The target is uL29, a protein of the bacterial large ribosomal subunit. Its binding site is mostly helical, mixing leucines and a phenylalanine with acidic and basic side chains.

Target sequence: MKYSEIKTKDNDKLLELLLELKRESFNLRVQKPLGKLQNTARLRIVKRSIAKVKTLLEQRLKVVGEKGNA

The starting binder is an antibody Fv: VH: EVQLLESGGGLVQPGGSLRLSCAASGFTFSNSVMSWVRQAPGKGLEWVSAIMHSSSKIYYADSVKGRFTISRDNSKNTLYLQMNSLRAEDTAVYYCAKHTPISLYWGQGTLVTVSS VL: DIQMTQSPSSLSASVGDRVTITCRASQSVDDELNWYQQKPGKAPKLLIYATSKLASGVPSRFSGSGSGTDFTLTISSLQPEDFATYYCQQDESGIMLTFGQGTKVEIK

The two are predicted to dock like this:
Amino acid sequence: MKYSEIKTKDNDKLLELLLELKRESFNLRVQKPLGKLQNTARLRIVKRSIAKVKTLLEQRLKVVGEKGNA
Amino acid sequence: EVQLLESGGGLVQPGGSLRLSCAASGFTFSNSVMSWVRQAPGKGLEWVSAIMHSSSKIYYADSVKGRFTISRDNSKNTLYLQMNSLRAEDTAVYYCAKHTPISLYWGQGTLVTVSS
Amino acid sequence: DIQMTQSPSSLSASVGDRVTITCRASQSVDDELNWYQQKPGKAPKLLIYATSKLASGVPSRFSGSGSGTDFTLTISSLQPEDFATYYCQQDESGIMLTFGQGTKVEIK
Repeated sequence: MKYSEIKTKDNDKLLELLLELKRESFNLRVQKPLGKLQNTARLRIVKRSIAKVKTLLEQRLKVVGEKGNA
Repeated sequence: EVQLLESGGGLVQPGGSLRLSCAASGFTFSNSVMSWVRQAPGKGLEWVSAIMHSSSKIYYADSVKGRFTISRDNSKNTLYLQMNSLRAEDTAVYYCAKHTPISLYWGQGTLVTVSS
Repeated sequence: DIQMTQSPSSLSASVGDRVTITCRASQSVDDELNWYQQKPGKAPKLLIYATSKLASGVPSRFSGSGSGTDFTLTISSLQPEDFATYYCQQDESGIMLTFGQGTKVEIK
């Protein structure tokens, strides 16, 4: 997942992407005891994508200076 | 500021139907991920259903699958919950909730009572 | 899905007491664990997110710790406004939210 693909999304669309990635990560971890190599590689990609989206959202929240739930 | 106002709660008999609405303002509703969360009297919080901004992905708790339908009308900034085949255990305060990067933003809730 | 179990279900405490509430997940949620406070007739209010980060405006007497499956909310010196019900909530499984059953903190 490239930064250029996500940098133009607003926070709600980034959040939707994050929630979908978390759902995929959870489903892949349920499959992990079955020893599927393709699922292992995808799990790493999904985890890295989650970290990128979380970092971007955190950066945007600091710039806006939001207080409390938004 | 985000505002969420639920309506449509009331008293209904078992087996009946009710439609809840949630009027939203203060954010771009069409981009949002929205949920319904309920709380039976004196009980804990139970997530019920969620809908993505695209409406292409919809999720339900097992306790309501096949009986409840979540939907949205982005032109009216309104979230809906159609509740069919209601049971006594569906009695609860129903909260409309907007997902945010940190947590949920909650409405005030609307009471649904399912009783003979 | 991930089940969340809180302990205790209720407790009685006095103003000034240290209160500890625990939450266990049926499988790892890493650090994706939130704590909410709810007073009667009101919607839940976020206290702690990502295990240990205080939400804006939350007093420093609230703290969170833990990782993986075991998490703790601590109130270092209970105040009159802290008598409420507390819920943990996992944020790891994505859209399908799961809450603990709640812990009611009552005045003794």

All structures and binding changes here are predicted, not measured. Numbering runs sequentially along each chain, and antibody residues are marked heavy-chain or light-chain. Each candidate is compared with the parent sequence, the best design so far.

## Candidate 1

How does complex formation respond to heavy-chain asparagine 31 to isoleucine, lysine 57 to arginine and serine 103 to threonine, plus light-chain serine 28 to aspartate? The asparagine hydrogen-bonds to target Asp10 and rests against Lys13; the others make little contact.

It is predicted to be strongly disfavoured. No reliable pose emerges, so losing that hydrogen bond is only one possible cause.

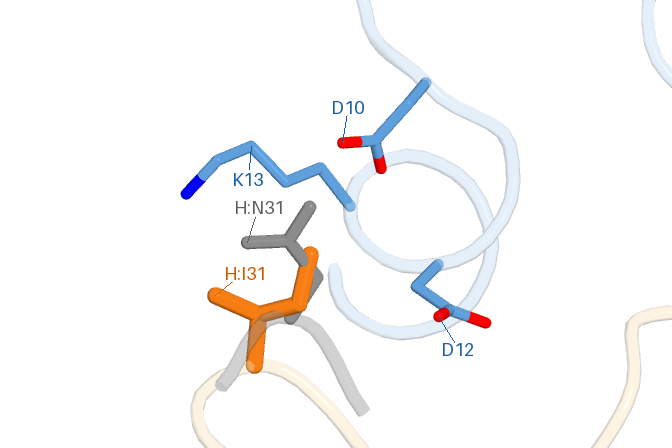
Heavy-chain asparagine 31 (gray, old) to isoleucine (orange, new), with target Asp10, Asp12 and Lys13 (blue). Dashes in these pictures mark polar contacts in a single prediction; only those that persist from model to model count as bonds in the text.

## Candidate 2

Is binding increased, decreased or unchanged by heavy-chain threonine 100 to valine with light-chain serine 93 to glutamate? The threonine grazes target Leu15; the serine meets Phe26 and makes a backbone hydrogen bond to Arg23.

Predicted binding is essentially unchanged, and the parent stays. Glutamate keeps the Phe26 contact but loses the Arg23 bond without gaining a salt bridge.

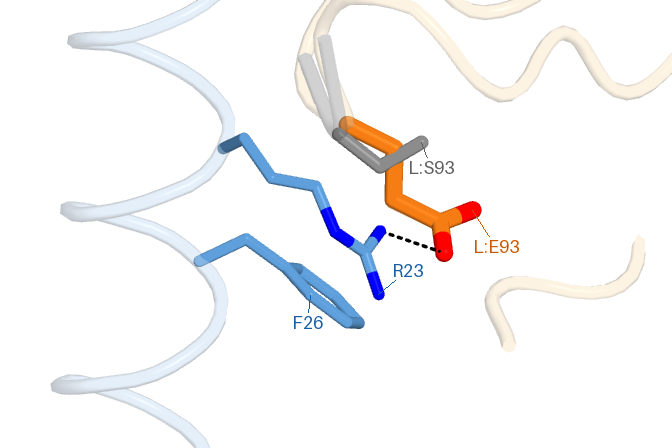
Light-chain serine 93 to glutamate, with target Arg23 and Phe26.

## Candidate 3

Would skipping light-chain aspartate 31 to glutamate and isoleucine 95 to proline mean missing a better binder? The aspartate has no steady contact, and the isoleucine only brushes target Leu19.

Yes, predicted binding improves, and this becomes the parent sequence. Proline nestles against target Leu19 and Arg23, while the glutamate stays uninvolved. A closer fit from the proline ring is the likelier explanation, though neither substitution is tested alone.

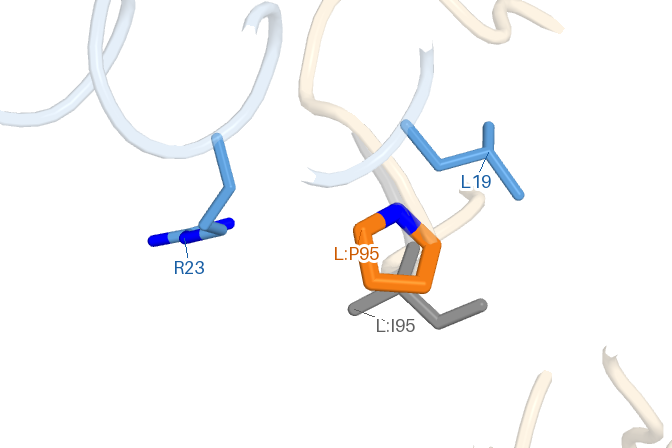
Light-chain isoleucine 95 to proline, with target Leu19 and Arg23.

## Candidate 4

Should affinity maturation include heavy-chain asparagine 31 to aspartate and leucine 104 to serine, plus light-chain serine 93 to proline and glycine 94 to serine? The first three hydrogen-bond to target Asp10, Asn69 and Arg23 respectively, the latter two through backbone; glycine skims Leu19, Lys22 and Arg23.

No, predicted binding falls. Light-chain Ser94 adds hydrogen bonds, but others disappear, and heavy-chain Asp31 sits beside target Asp10, where like charges probably repel.

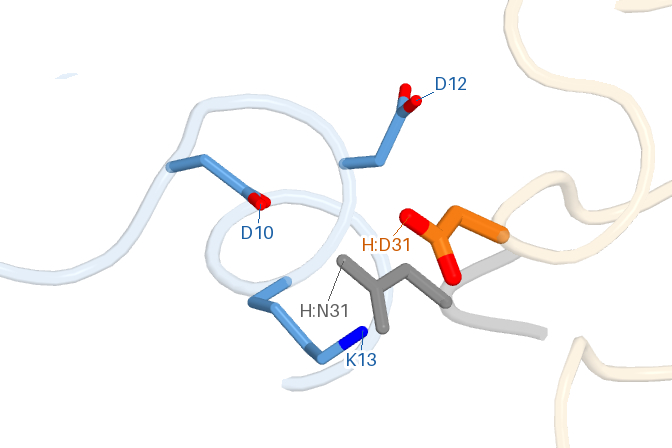
Heavy-chain asparagine 31 to aspartate, with target Asp10, Asp12 and Lys13.

## Candidate 5

What happens to complex formation with heavy-chain methionine 52 to arginine and light-chain glycine 94 to tyrosine? Methionine lies against target Glu16, and glycine just reaches Leu19, Lys22 and Arg23.

It is predicted to be heavily disfavoured. There is no trustworthy pose to inspect, but either larger side chain might crowd the helix.

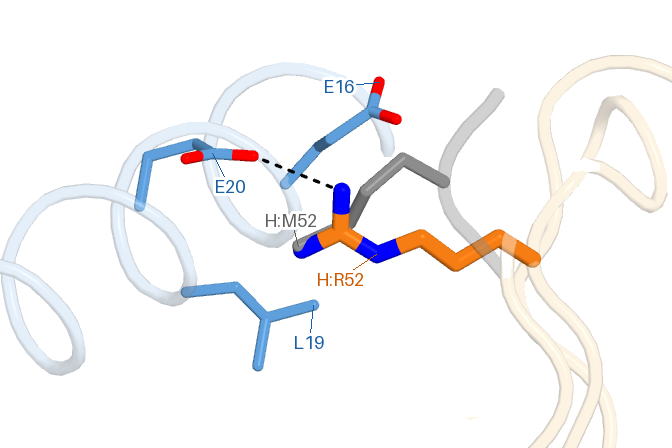
Heavy-chain methionine 52 to arginine, with target Glu16, Leu19 and Glu20.

## Candidate 6

Does binding rise, fall or hold with heavy-chain threonine 100 to valine, plus light-chain serine 28 to asparagine and glutamate 32 to aspartate? The first two graze target Leu15 and Arg29 respectively; glutamate forms salt bridges with Lys22 and Lys54.

It is predicted to hold, and the parent stays. Aspartate retains both bridges, suggesting that charge matters more than length here.

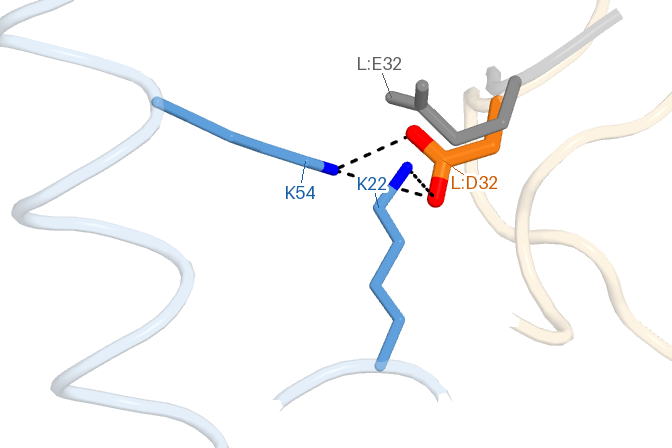
Light-chain glutamate 32 to aspartate, with target Lys22 and Lys54.

## Candidate 7

Would we miss a better binder by dropping heavy-chain methionine 52 to histidine, histidine 99 to lysine and proline 101 to tryptophan, plus light-chain glycine 94 to glutamate? The heavy-chain trio touches target Glu16, Leu19 and Leu57 respectively; glycine makes only glancing contact.

No, predicted binding declines. Tryptophan covers target Leu57, Glu58 and Leu61, and glutamate pairs with Arg23, but backbone hydrogen bonds to Glu16 and Arg23 vanish. Those losses may outweigh the gains.

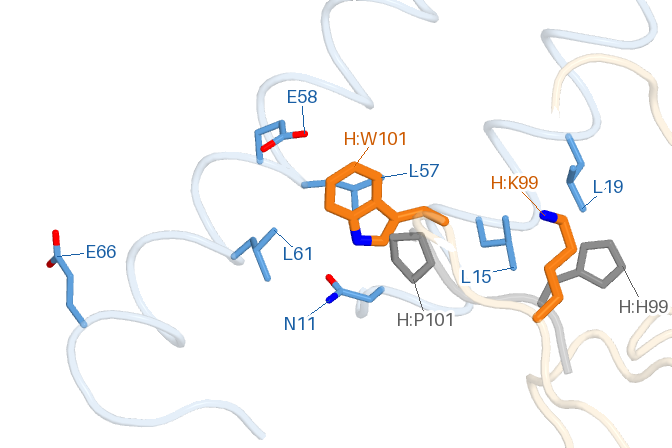
Heavy-chain proline 101 to tryptophan and histidine 99 to lysine, with target Leu15, Leu19, Leu57 and Leu61.

## Candidate 8

Do heavy-chain valine 33 to asparagine and methionine 52 to arginine, plus light-chain glutamate 32 to glutamine, belong in affinity maturation? Valine contacts target Glu16 and Leu19, methionine meets Glu16, and glutamate bridges Lys22 and Lys54.

No, predicted binding drops sharply, with no dependable pose. Arginine at heavy-chain 52 is again a suspect, but so are the lost negative charge and the polar group beside target Leu19.

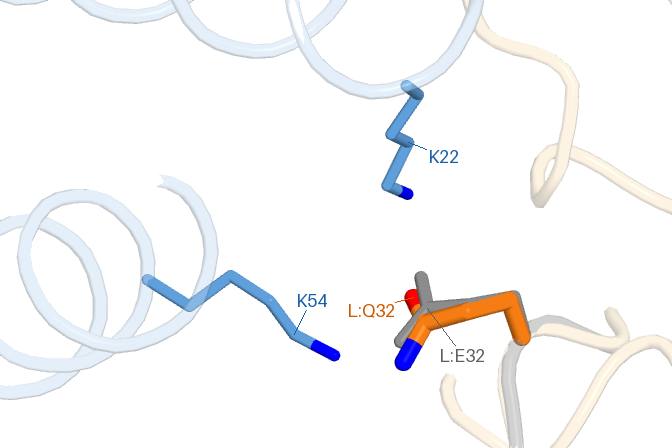
Light-chain glutamate 32 to glutamine, overlaid on the parent's pose, with target Lys22 and Lys54.

## Candidate 9

How does complex formation fare with heavy-chain proline 101 to methionine and isoleucine 102 to glutamate? These currently touch target Leu57 and Glu66 respectively.

It is predicted to be largely unaffected, so neither is kept. Both new side chains reach target Leu61, and methionine retains Leu57, apparently without net benefit.

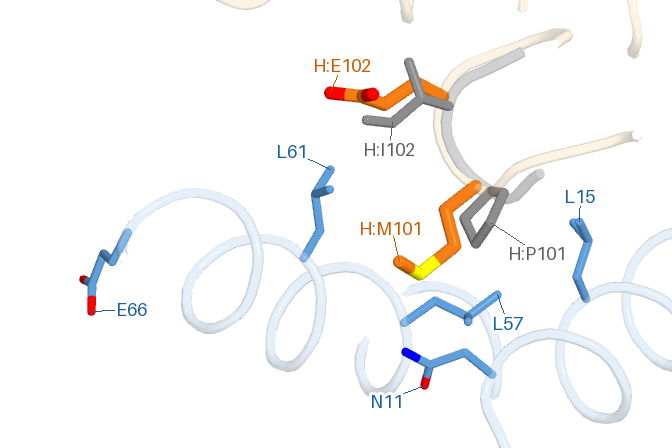
Heavy-chain proline 101 to methionine and isoleucine 102 to glutamate, with target Leu57, Leu61 and Glu66.

## Candidate 10

Is binding stronger, weaker or similar after heavy-chain isoleucine 102 to tryptophan and tyrosine 105 to asparagine, plus light-chain aspartate 91 to asparagine? Isoleucine meets target Glu66, tyrosine brushes Asn69, and aspartate holds Lys22 by a salt bridge and a backbone hydrogen bond.

Predicted binding is similar, and the parent stands. Tryptophan lies against target Glu58 and Leu61, perhaps offsetting the loss of that salt bridge.

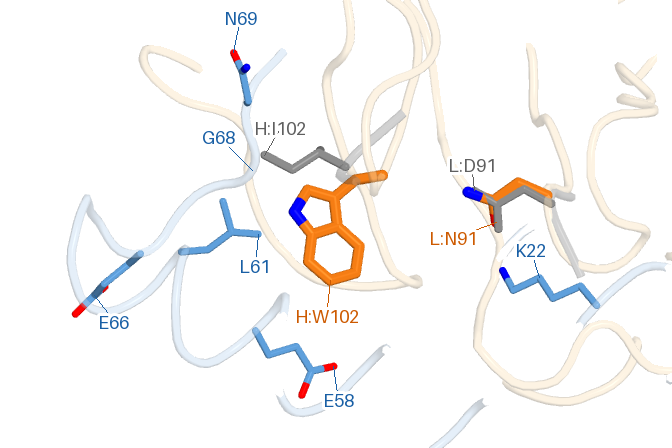
Heavy-chain isoleucine 102 to tryptophan and light-chain aspartate 91 to asparagine, with target Lys22, Glu58 and Leu61.

## Candidate 11

Would leaving out heavy-chain threonine 100 to proline and tyrosine 105 to arginine cost us a better binder? The originals only skim target Leu15 and Asn69 respectively.

No, predicted binding is far weaker. The contacts change too little to explain this; proline may distort the heavy-chain CDR3 loop, or the tyrosine may have supported it.

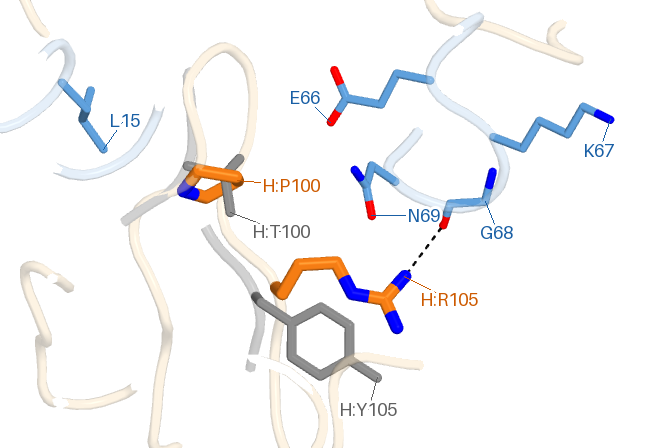
Heavy-chain threonine 100 to proline and tyrosine 105 to arginine, with target Leu15 and Asn69.

## Candidate 12

Should heavy-chain proline 101 to tyrosine and isoleucine 102 to glutamate, plus light-chain glutamate 31 to asparagine and glutamate 92 to tyrosine, enter affinity maturation? The heavy-chain pair touches target Leu57 and Glu66; light-chain Glu31 has no steady partner, and Glu92 pairs with target Arg29.

Yes, predicted binding improves, and all four join the parent sequence. Heavy-chain Tyr101 spans target Leu18, Lys54, Leu57, Glu58 and Leu61, hydrogen-bonding to Glu58. Light-chain Tyr92 meets target Phe26 and hydrogen-bonds to Arg29. A ring with a polar tip plausibly suits such oily patches edged with charge, though no substitution is isolated.

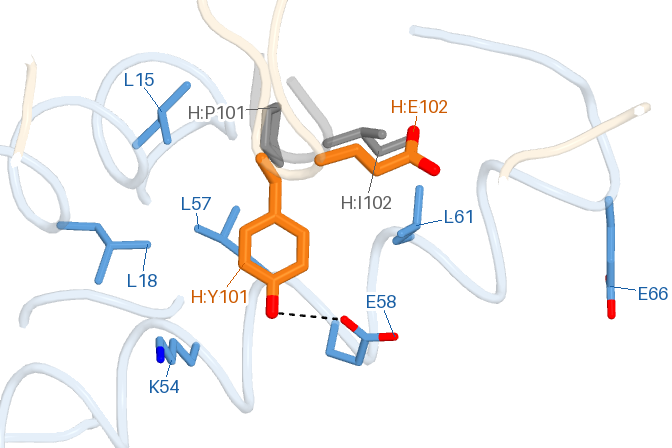
Heavy-chain proline 101 to tyrosine and isoleucine 102 to glutamate, with target Leu18, Leu57, Glu58 and Leu61.

## Candidate 13

What do light-chain tyrosine 49 to valine and tyrosine 92 to histidine do to complex formation? The first tyrosine engages target Glu58 and Leu61, the second Phe26 and Arg29.

Little change is predicted, and the parent remains. Histidine keeps the Arg29 hydrogen bond, while the pair's other contacts disappear, suggesting those are dispensable.

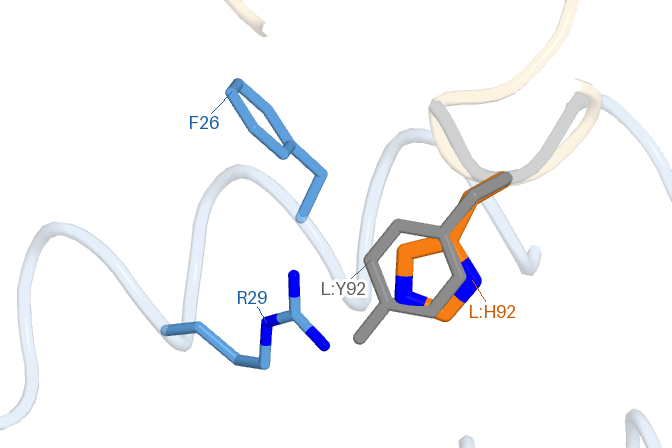
Light-chain tyrosine 92 to histidine, with target Phe26 and Arg29.

## Candidate 14

Do heavy-chain serine 32 to lysine and light-chain lysine 53 to arginine increase, decrease or preserve binding? Serine grazes target Asp12, and the existing lysine pairs with Glu58.

Predicted binding decreases. Arginine keeps the Glu58 bridge, and the new lysine pairs with target Asp12. However, heavy-chain Lys98 loses that same partner, and heavy-chain Asn31 loses target Asp10 and Lys13. The added charge seems to displace existing interactions.

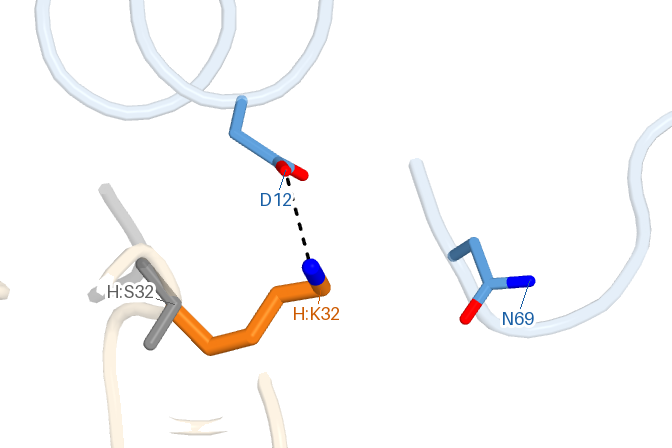
Heavy-chain serine 32 to lysine, with target Asp12 and Asn69.

## Candidate 15

Would dropping heavy-chain histidine 53 to serine, plus light-chain glutamate 32 to aspartate and serine 93 to aspartate, mean missing a better binder? Histidine hydrogen-bonds to target Glu16, glutamate bridges Lys22 and Lys54, and serine contacts Arg23 and Phe26.

Yes, this candidate is predicted to bind better, and all three are kept. The Glu16 bonds and lysine bridges survive, while light-chain Asp93 trades a backbone hydrogen bond for a salt bridge with target Arg23. That bridge, which glutamate did not form in candidate 2, may contribute.

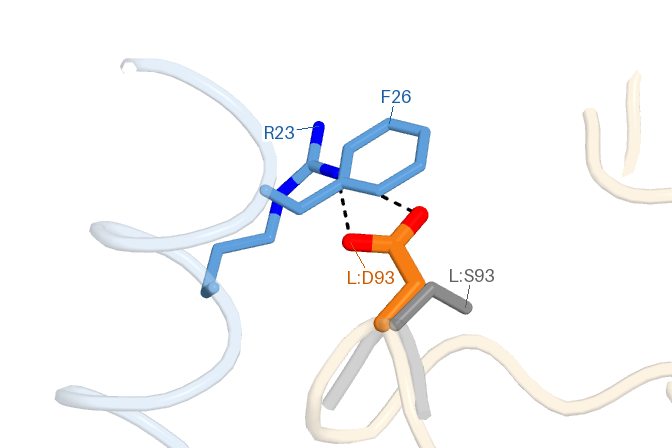
Light-chain serine 93 to aspartate, with target Arg23 and Phe26.

## What the predictions favour

Candidate 15, which builds on candidates 3 and 12, is the best overall. Its interface is confidently modelled, and its predicted binding is far better than at the start.

Final sequence: VH: EVQLLESGGGLVQPGGSLRLSCAASGFTFSNSVMSWVRQAPGKGLEWVSAIMSSSSKIYYADSVKGRFTISRDNSKNTLYLQMNSLRAEDTAVYYCAKHTYESLYWGQGTLVTVSS VL: DIQMTQSPSSLSASVGDRVTITCRASQSVDNDLNWYQQKPGKAPKLLIYATSKLASGVPSRFSGSGSGTDFTLTISSLQPEDFATYYCQQDYDGPMLTFGQGTKVEIK

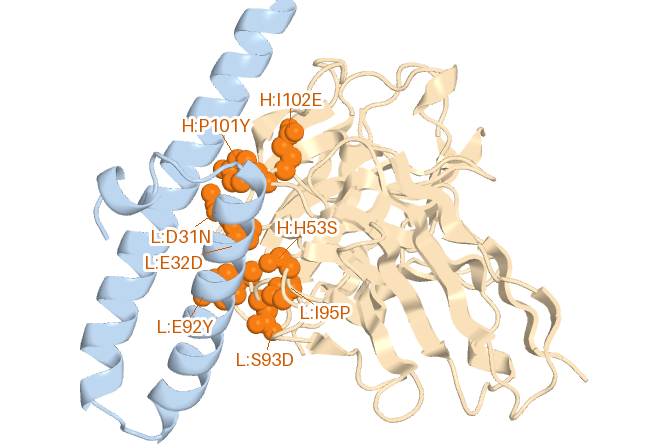
The final complex, with the target pale blue, the binder pale orange and side chains that differ from the start as orange spheres.

The predictions favour acidic side chains at light-chain 32 and 93, facing target Lys22, Lys54 and Arg23. Either acid serves at 32, while aspartate looks preferable at 93. They also favour tyrosine at heavy-chain 101 across the target's leucine patch, a hydrogen-bonding ring at light-chain 92 beside target Arg29, and proline at light-chain 95. Each arrives with other substitutions, so individual credit is inferred.

At the acidic end of the site, the better designs preserve heavy-chain Asn31 against target Asp10, heavy-chain Lys98 against Asp12, and a hydrogen-bond donor at heavy-chain 53 against Glu16. The predictions caution against replacing that asparagine, adding a competing lysine at heavy-chain 32, or changing heavy-chain Met52 or light-chain Gly94. They also disfavour combining heavy-chain Pro100 with Arg105. Extra contacts alone do not ensure better predicted binding, particularly when established hydrogen bonds are lost along the way.